Side-chain changes in a minibinder against a putative pre-16S rRNA nuclease

The target, a putative pre-16S rRNA nuclease from Verrucomicrobiota, or possibly one domain of it: MNYLGIDWGEKRIGLAFADEIGIAMPLQAAVAASKKERMRHIAEMITQRRAQELVVGYPLNMDGSIGFKAKEVDVFIEELEKRFRLPIHRVDERLSSHSVEQGLRGQKKKPTRQSGEIDSRAAALILQDFIEERSIRSGL

The starting binder, a 64-residue miniprotein: DDDDDDDDDDLDQINFYLDQFKGISKRFDFMRRRLLKMLSSPSLTKSKKKKMLQRLHYYFYYFN

Structure prediction before any mutation:
């Protein structure tokens, strides 16, 4: 199964890819100035990577309620549905970033010099969480 | 000849990276267990093992 992971932001959209091996890898973020060009970049990645399902981070409030940011993501998801007609999965972001920051504490993060690299790393972690969660539920 | 089997070297390197996941977080523990199960599958080809190794190496570089 080929997945595209997406960490939506107003100005930068982090992207990640995974295939049957199930190790999520960051891709070049969509950082073009216009919303239309950022969506075009996503379309190019879907085609190039032959993505079959989309996985989008969903920024719930810490109490689990739907806040302003989650509603913005919902608008973005509606655009994805209109354009690509692929299954889209929402992944709760509340728990994922804390676990990863602590996970490699003996090895320091390298400085990022590319616009959107942090966003695409977030997309990869979101996608990795989805893959592991799906694997646990399926028992396969 | 048998001492230079690339498949055995790839497996050793994969196990080295996966051992680094132990005890870091629940996500890495689940990921480690899933990948170890995949490695024991008779359907896992040498090509897929090479891809796994390359991605684990990049993963440590990117998240280190």
């Amino acid at each position: 199964m080929n997945y595209l992971g997406i960490d939506w932001g107003e100005k930068r959209i982090g992207l990640a890819f995974a295939d049957e091996i199930g190790i999520a890898m960051p891709l070049q973020a969509a950082v073009a100035a216009s919303k239309k060009e950022r969506m075009r970049h996503i379309a190019e990645m879907i085609t190039q990577r032959r993505a079959q399902e989309l996985v989008v981070g969903y920024p719930l409030n810490m109490d689990g309620s739907i806040g302003f940011k989650a509603k913005e993501v919902d608008v973005f998801i509606e655009e994805l549905e209109k354009r690509f007609r692929l299954p889209i999965h929402r992944v709760d972001e509340r728990l994922s970033s804390h676990s990863v920051e602590q996970g490699l504490r003996g090895q320091k993060k390298k400085p990022t010099r590319q616009s959107g690299e942090i966003d695409s790393r977030a997309a990869a972690l979101i996608l990795q969480d989805f893959i592991e969660e799906r694997s646990i539920r399926s028992g396969l | 000849d048998d001492d230079d089997d690339d498949d055995d070297d790839d497996l050793d390197q994969i196990n080295f990276y996966l051992d680094q996941f132990k005890g870091i977080s629940k996500r890495f523990d689940f990921m480690r267990r899933r990948l170890l199960k995949m490695l024991s599958s008779p359907s896992l080809t040498k090509s897929k093992k090479k891809k796994m190794l390359q991605r684990l190496h990049y993963y440590f570089y990117y998240f280190n």

The site centers on a target loop running from Asp19 to Pro26, with hydrophobic Ile21, Ile23 and Met25 following acidic Asp19 and Glu20. Beside it, a target helix presents Arg121, Leu125, Gln128, Asp129 and Glu132. The binder covers this surface mainly with its second and third helices. All structures here are modeled, and every effect on binding is a prediction drawn from them, not a measurement.

The first mutant combines R27F and K51M, and its predicted binding is far worse than that of the parent sequence, the best design so far. In the parent, binder Arg27 forms a salt bridge with target Asp129, and binder Lys51 lies against target Ile21. Both substitutions remove positive charge near acidic surfaces, but no reliable binding geometry emerges, and their effects cannot be separated here.

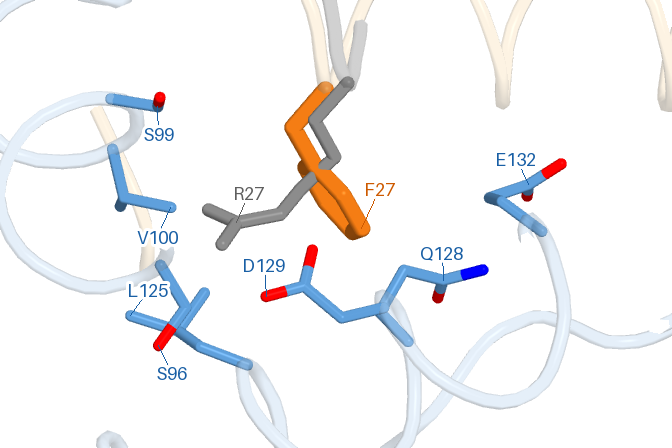
R27F, overlaid on the parent's pose near target Leu125, Asp129 and Glu132, with the old side chain gray, the new one orange and target residues blue. Dashes in these pictures mark polar contacts in a single prediction; the text counts only contacts that most of the models share.

R34T appears to impair binding in the model. From the second helix, binder Arg34 hydrogen-bonds to the backbone of target Ile21 and Gly22 and pairs with Glu132. Threonine only grazes Ile21, and the binder shifts, losing some contacts along the target helix and making others. The short side chain probably cannot bridge loop and helix as arginine does.

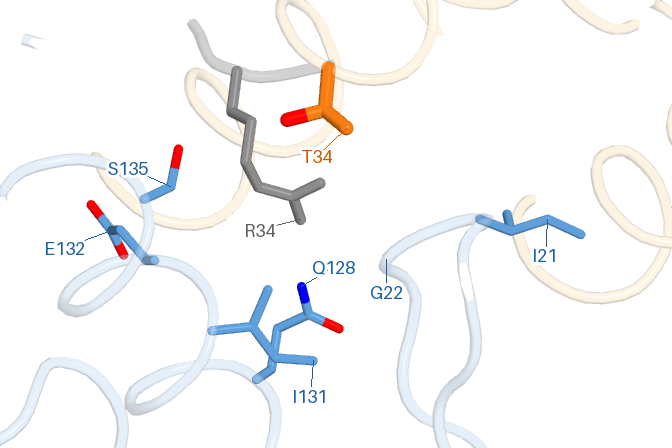
R34T, with target Ile21, Gly22 and Glu132.

Should the binder carry Y59Q, its affinity is expected to fall. Binder Tyr59, on the third helix, rests against target Ile23. The mutant cannot be placed with confidence, but a flexible, polar glutamine is plausibly a poorer cover for isoleucine than an aromatic ring.

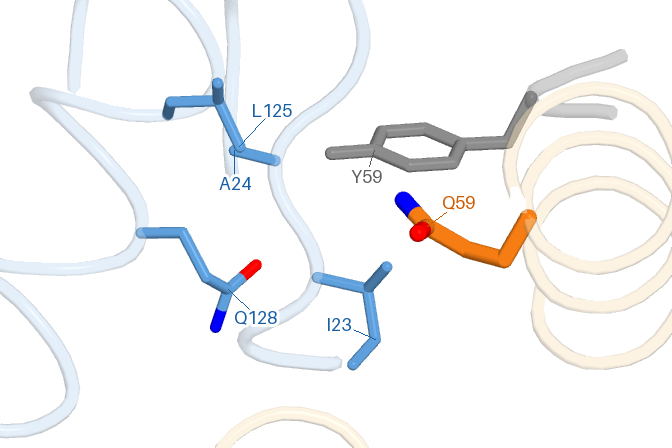
Y59Q, with target Ile23, Ala24, Leu125 and Gln128.

Carrying I24Y and R34Y, the binder is predicted to be weaker than the parent sequence. Binder Ile24, in a loop, touches target Gly103 and Leu104, so this mutant adds bulk there while giving up the polar bonds of binder Arg34. Its placement is uncertain, and either substitution could be responsible.

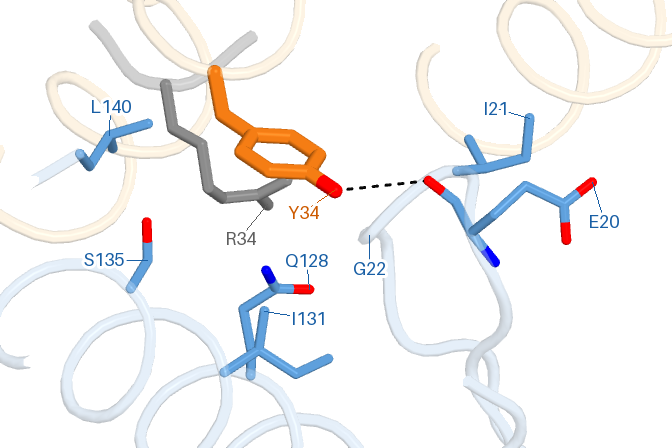
R34Y, with target Glu20, Ile21, Gly22 and Gln128.

For R34F alone, computed binding is far worse than the parent's. No dependable complex is found, but phenylalanine can neither donate hydrogen bonds to the target loop nor pair with target Glu132, which suggests that bulk cannot stand in for arginine's chemistry.

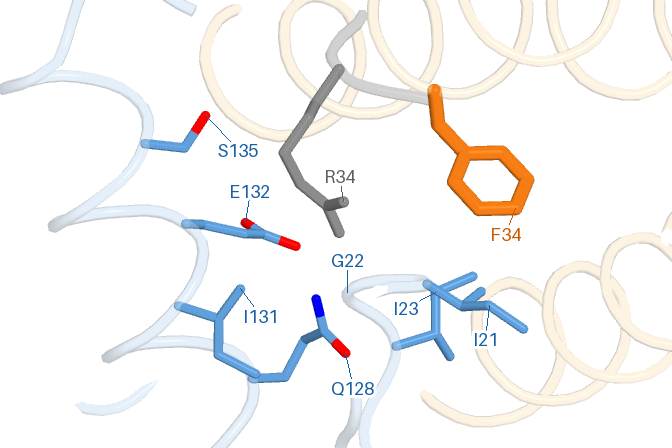
R34F, with target Ile21, Gly22, Ile23 and Glu132.

Together, R34D and Y59G appear to impair modeled binding severely. Aspartate would put negative charge near target Glu132, while glycine strips the ring from target Ile23 and tends to loosen helices. Either could hurt, and the mutant has no trustworthy orientation to help decide.

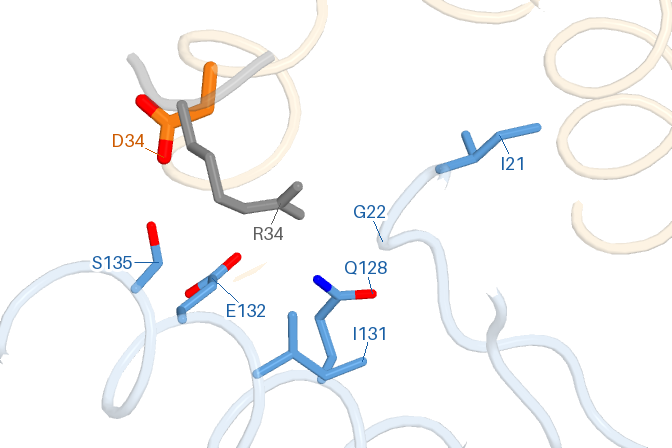
R34D, with target Ile21, Gly22 and Glu132.

Should the binder carry M52W, its predicted affinity drops. Binder Met52, on the third helix, touches target Ile21, and tryptophan reaches Ile23 as well. The binder moves, however, and its Met31 leaves target Gln128 as contacts along the target helix rearrange. The indole may be too large to fit without displacing its neighbors.

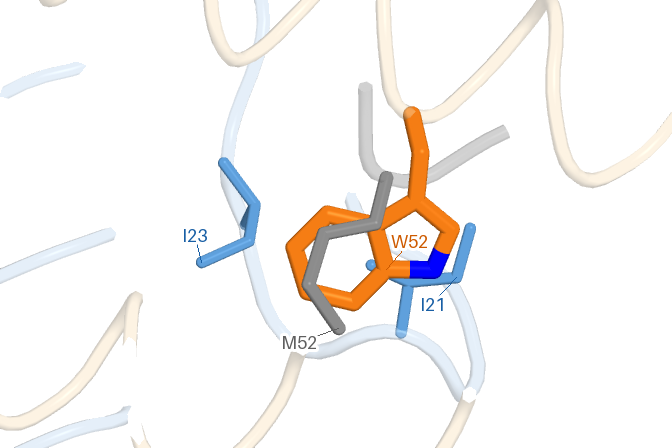
M52W, with target Ile21 and Ile23.

With R27F alone, the binder is probably weaker than the parent sequence, going by the prediction. Its position on the target is unresolved, but phenylalanine cannot keep the salt bridge to target Asp129 and seems ill suited to this acidic patch. The drop is smaller than for the earlier pair, implying that K51M adds a cost there.

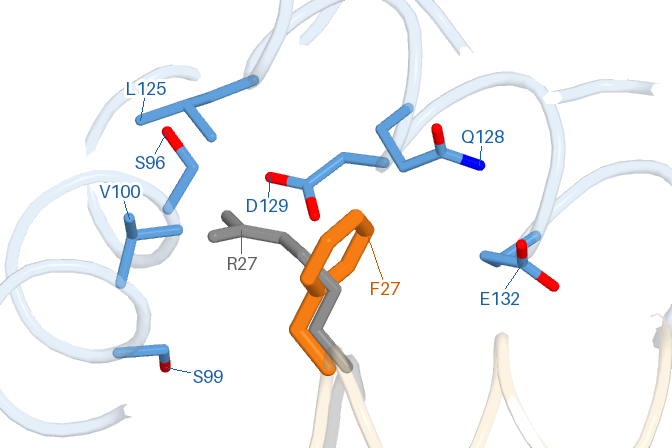
R27F, overlaid on the parent's pose near target Leu125, Asp129 and Glu132.

For F30M, computed binding is about equivalent to the parent's. Binder Phe30, on the second helix, leans on target Ile136; methionine keeps that contact and also meets Glu132. Either nonpolar side chain seems adequate, and the substitution is not retained.

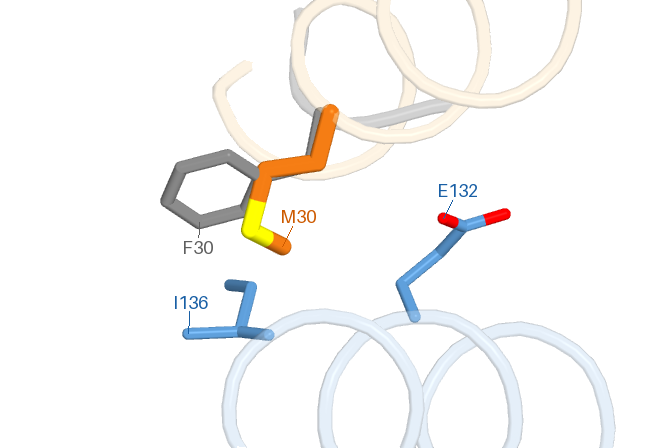
F30M, with target Glu132 and Ile136.

R55W appears to impair predicted binding severely. Binder Arg55, on the third helix, forms a salt bridge with target Asp19 and lies across Ile23 and Met25. The mutant does not settle convincingly on the target. Tryptophan may be too wide for this spot, or unable to present a hydrogen-bond donor to Asp19.

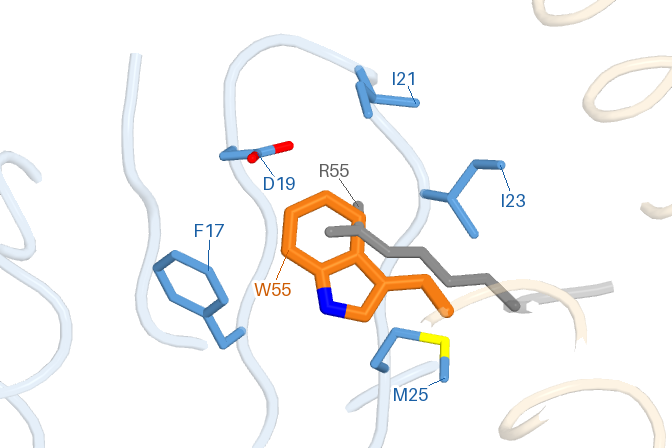
R55W, with target Phe17, Asp19, Ile21, Ile23 and Met25.

Should the binder carry R55Y, its affinity is expected to rise. Tyrosine replaces the salt bridge to target Asp19 with a hydrogen bond and sets its ring against Ile21 and Ile23. Meanwhile, binder Lys51 gains salt bridges to target Asp19 and Glu20. A ring tipped with a hydroxyl seems to serve both the hydrophobic and acidic parts of the loop, with the lysine taking over the charge pairing. This mutant becomes the parent sequence.

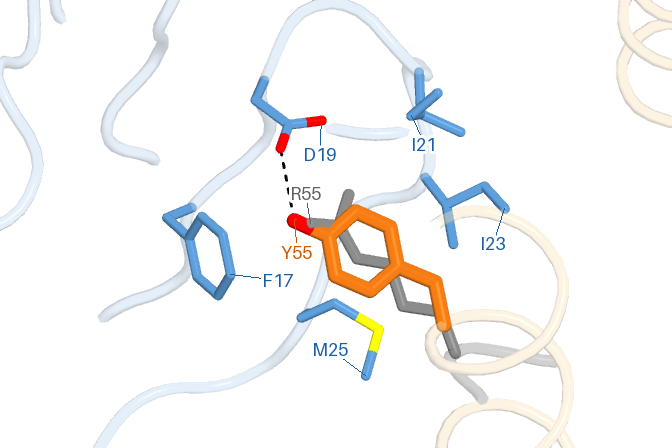
R55Y, with target Phe17, Asp19, Ile21, Ile23 and Met25.

Carrying M38L, the binder is predicted to be little different from its parent. Methionine and leucine both touch target Ile21 from the second helix. Elsewhere, binder Tyr59 gains a hydrogen bond to the backbone of target Ala24 while contacts with the target helix thin out, perhaps canceling the gain. Met38 stays.

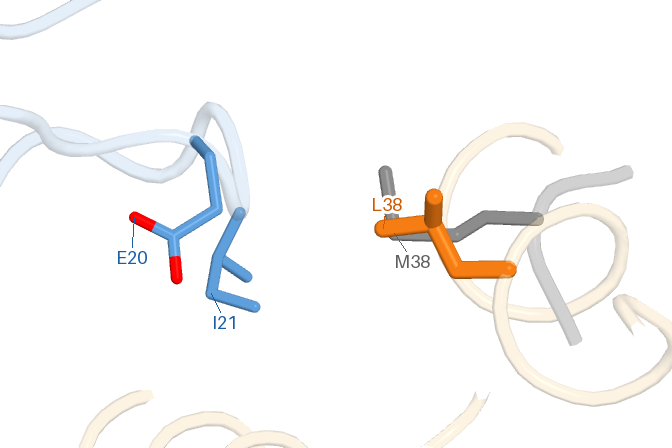
M38L, with target Glu20 and Ile21.

For M31I, computed binding is better than the parent's. Binder Met31, on the second helix, touches target Ile23, Gln128 and Glu132, and isoleucine keeps all but Glu132. Binder Arg34 trades its backbone bond with target Gly22 for one with Glu20, and binder Arg27 loses its salt bridge to target Asp129. The contacts do not readily explain the gain, though a compact, less flexible side chain may sit better against Ile23. The substitution is carried forward.

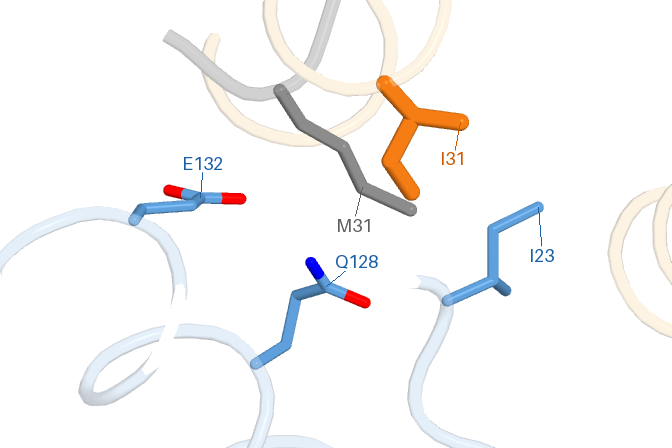
M31I, with target Ile23, Gln128 and Glu132.

K48R appears to impair binding in the model. In the current parent, binder Lys48 lies against target Ile21 from the third helix, whereas arginine forms a salt bridge with Glu20 instead. Binder Arg27 gains salt bridges too, but leaves target Leu125, and binder Ile31 leaves target Gln128. The added charge pairs apparently do not repay the lost packing.

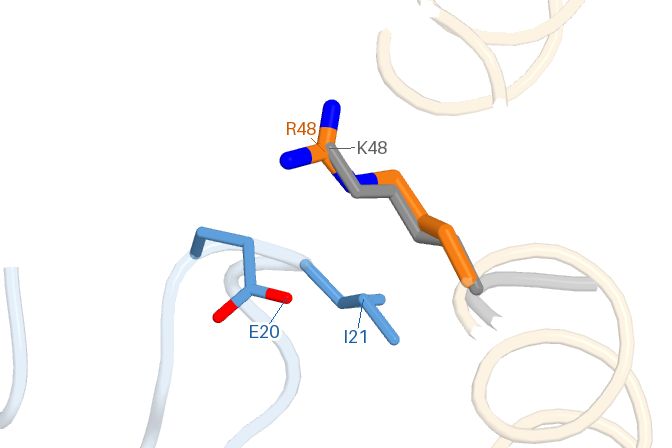
K48R, with target Glu20 and Ile21.

Should the binder carry R34Y, now on its own, its predicted affinity falls. In this parent, binder Arg34 hydrogen-bonds to the backbone of target Glu20 and Ile21 and rests on Gly22, whereas tyrosine merely brushes them. The arginine no longer pairs with target Glu132, so its grip on the loop backbone is probably what makes it hard to replace.

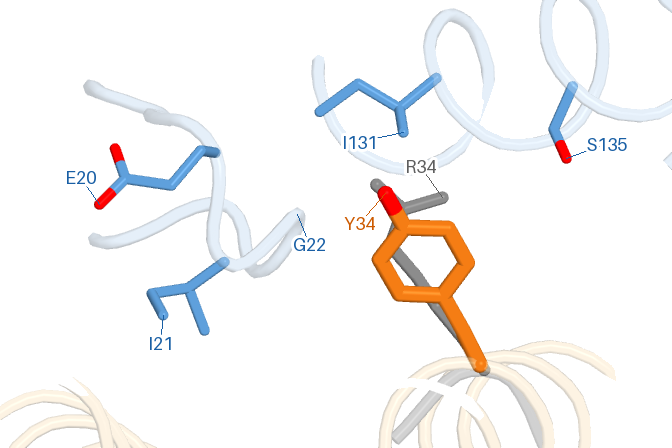
R34Y, with target Glu20, Ile21 and Gly22.

Carrying K26R and Y59W, the binder is predicted to be stronger than the parent sequence. Binder Lys26, on the second helix, has no consistent partner, but arginine forms salt bridges with target Asp129 and Glu132. Binder Trp59 keeps the tyrosine's contact with target Ile23, extends to Leu125 and Gln128, and hydrogen-bonds to the backbone of Ala24. Binder Arg27 also regains its salt bridge to target Asp129. Better charge pairing and a larger ring spanning loop and helix could both contribute, and neither is tested alone. Both substitutions are kept.

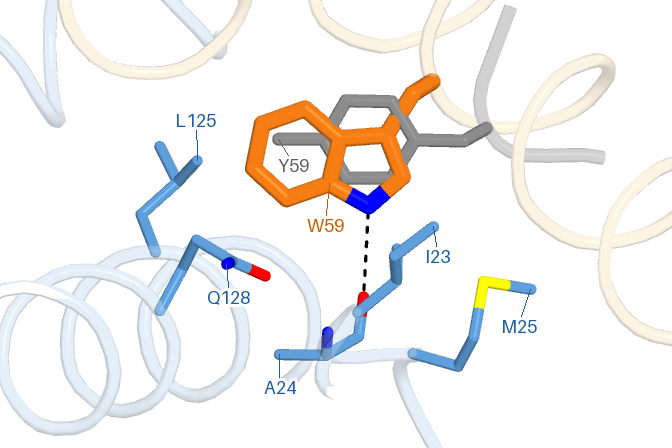
Y59W, with target Ile23, Ala24, Leu125 and Gln128.

That mutant is the best design overall. With K26R, M31I, R55Y and Y59W, it has a confidently modeled interface and is predicted to bind far better than the starting design.

Its sequence is: DDDDDDDDDDLDQINFYLDQFKGISRRFDFIRRRLLKMLSSPSLTKSKKKKMLQYLHYWFYYFN

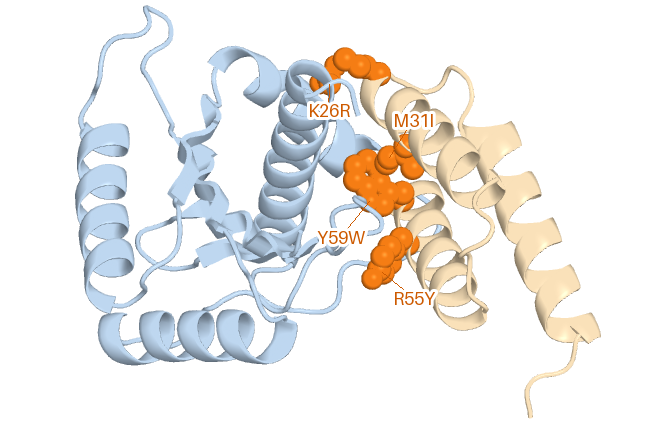
The final complex, with the target pale blue, the binder pale orange and the side chains that differ from the start as orange spheres.

For this target, the predictions favor a close hydrophobic fit around Ile21 and Ile23, supported by well-placed hydrogen bonds. On the binder, that means isoleucine at 31, methionine at 52, tyrosine at 55 to reach target Asp19, and an aromatic ring at 59. They favor arginine at 34 to hold the target loop's backbone, lysines at 48 and 51 beside that loop, and arginine at 27 facing the acidic patch on the target helix. Arginine at 26 and tryptophan at 59 are supported only as a pair. Binder positions 30 and 38 tolerate the conservative nonpolar swaps tried.

The predictions argue against replacing binder Arg34, and against phenylalanine at 27, glutamine at 59, and tryptophan at 52 or 55. They also disfavor arginine at 48, where an extra salt bridge comes at the expense of packing against target Ile21.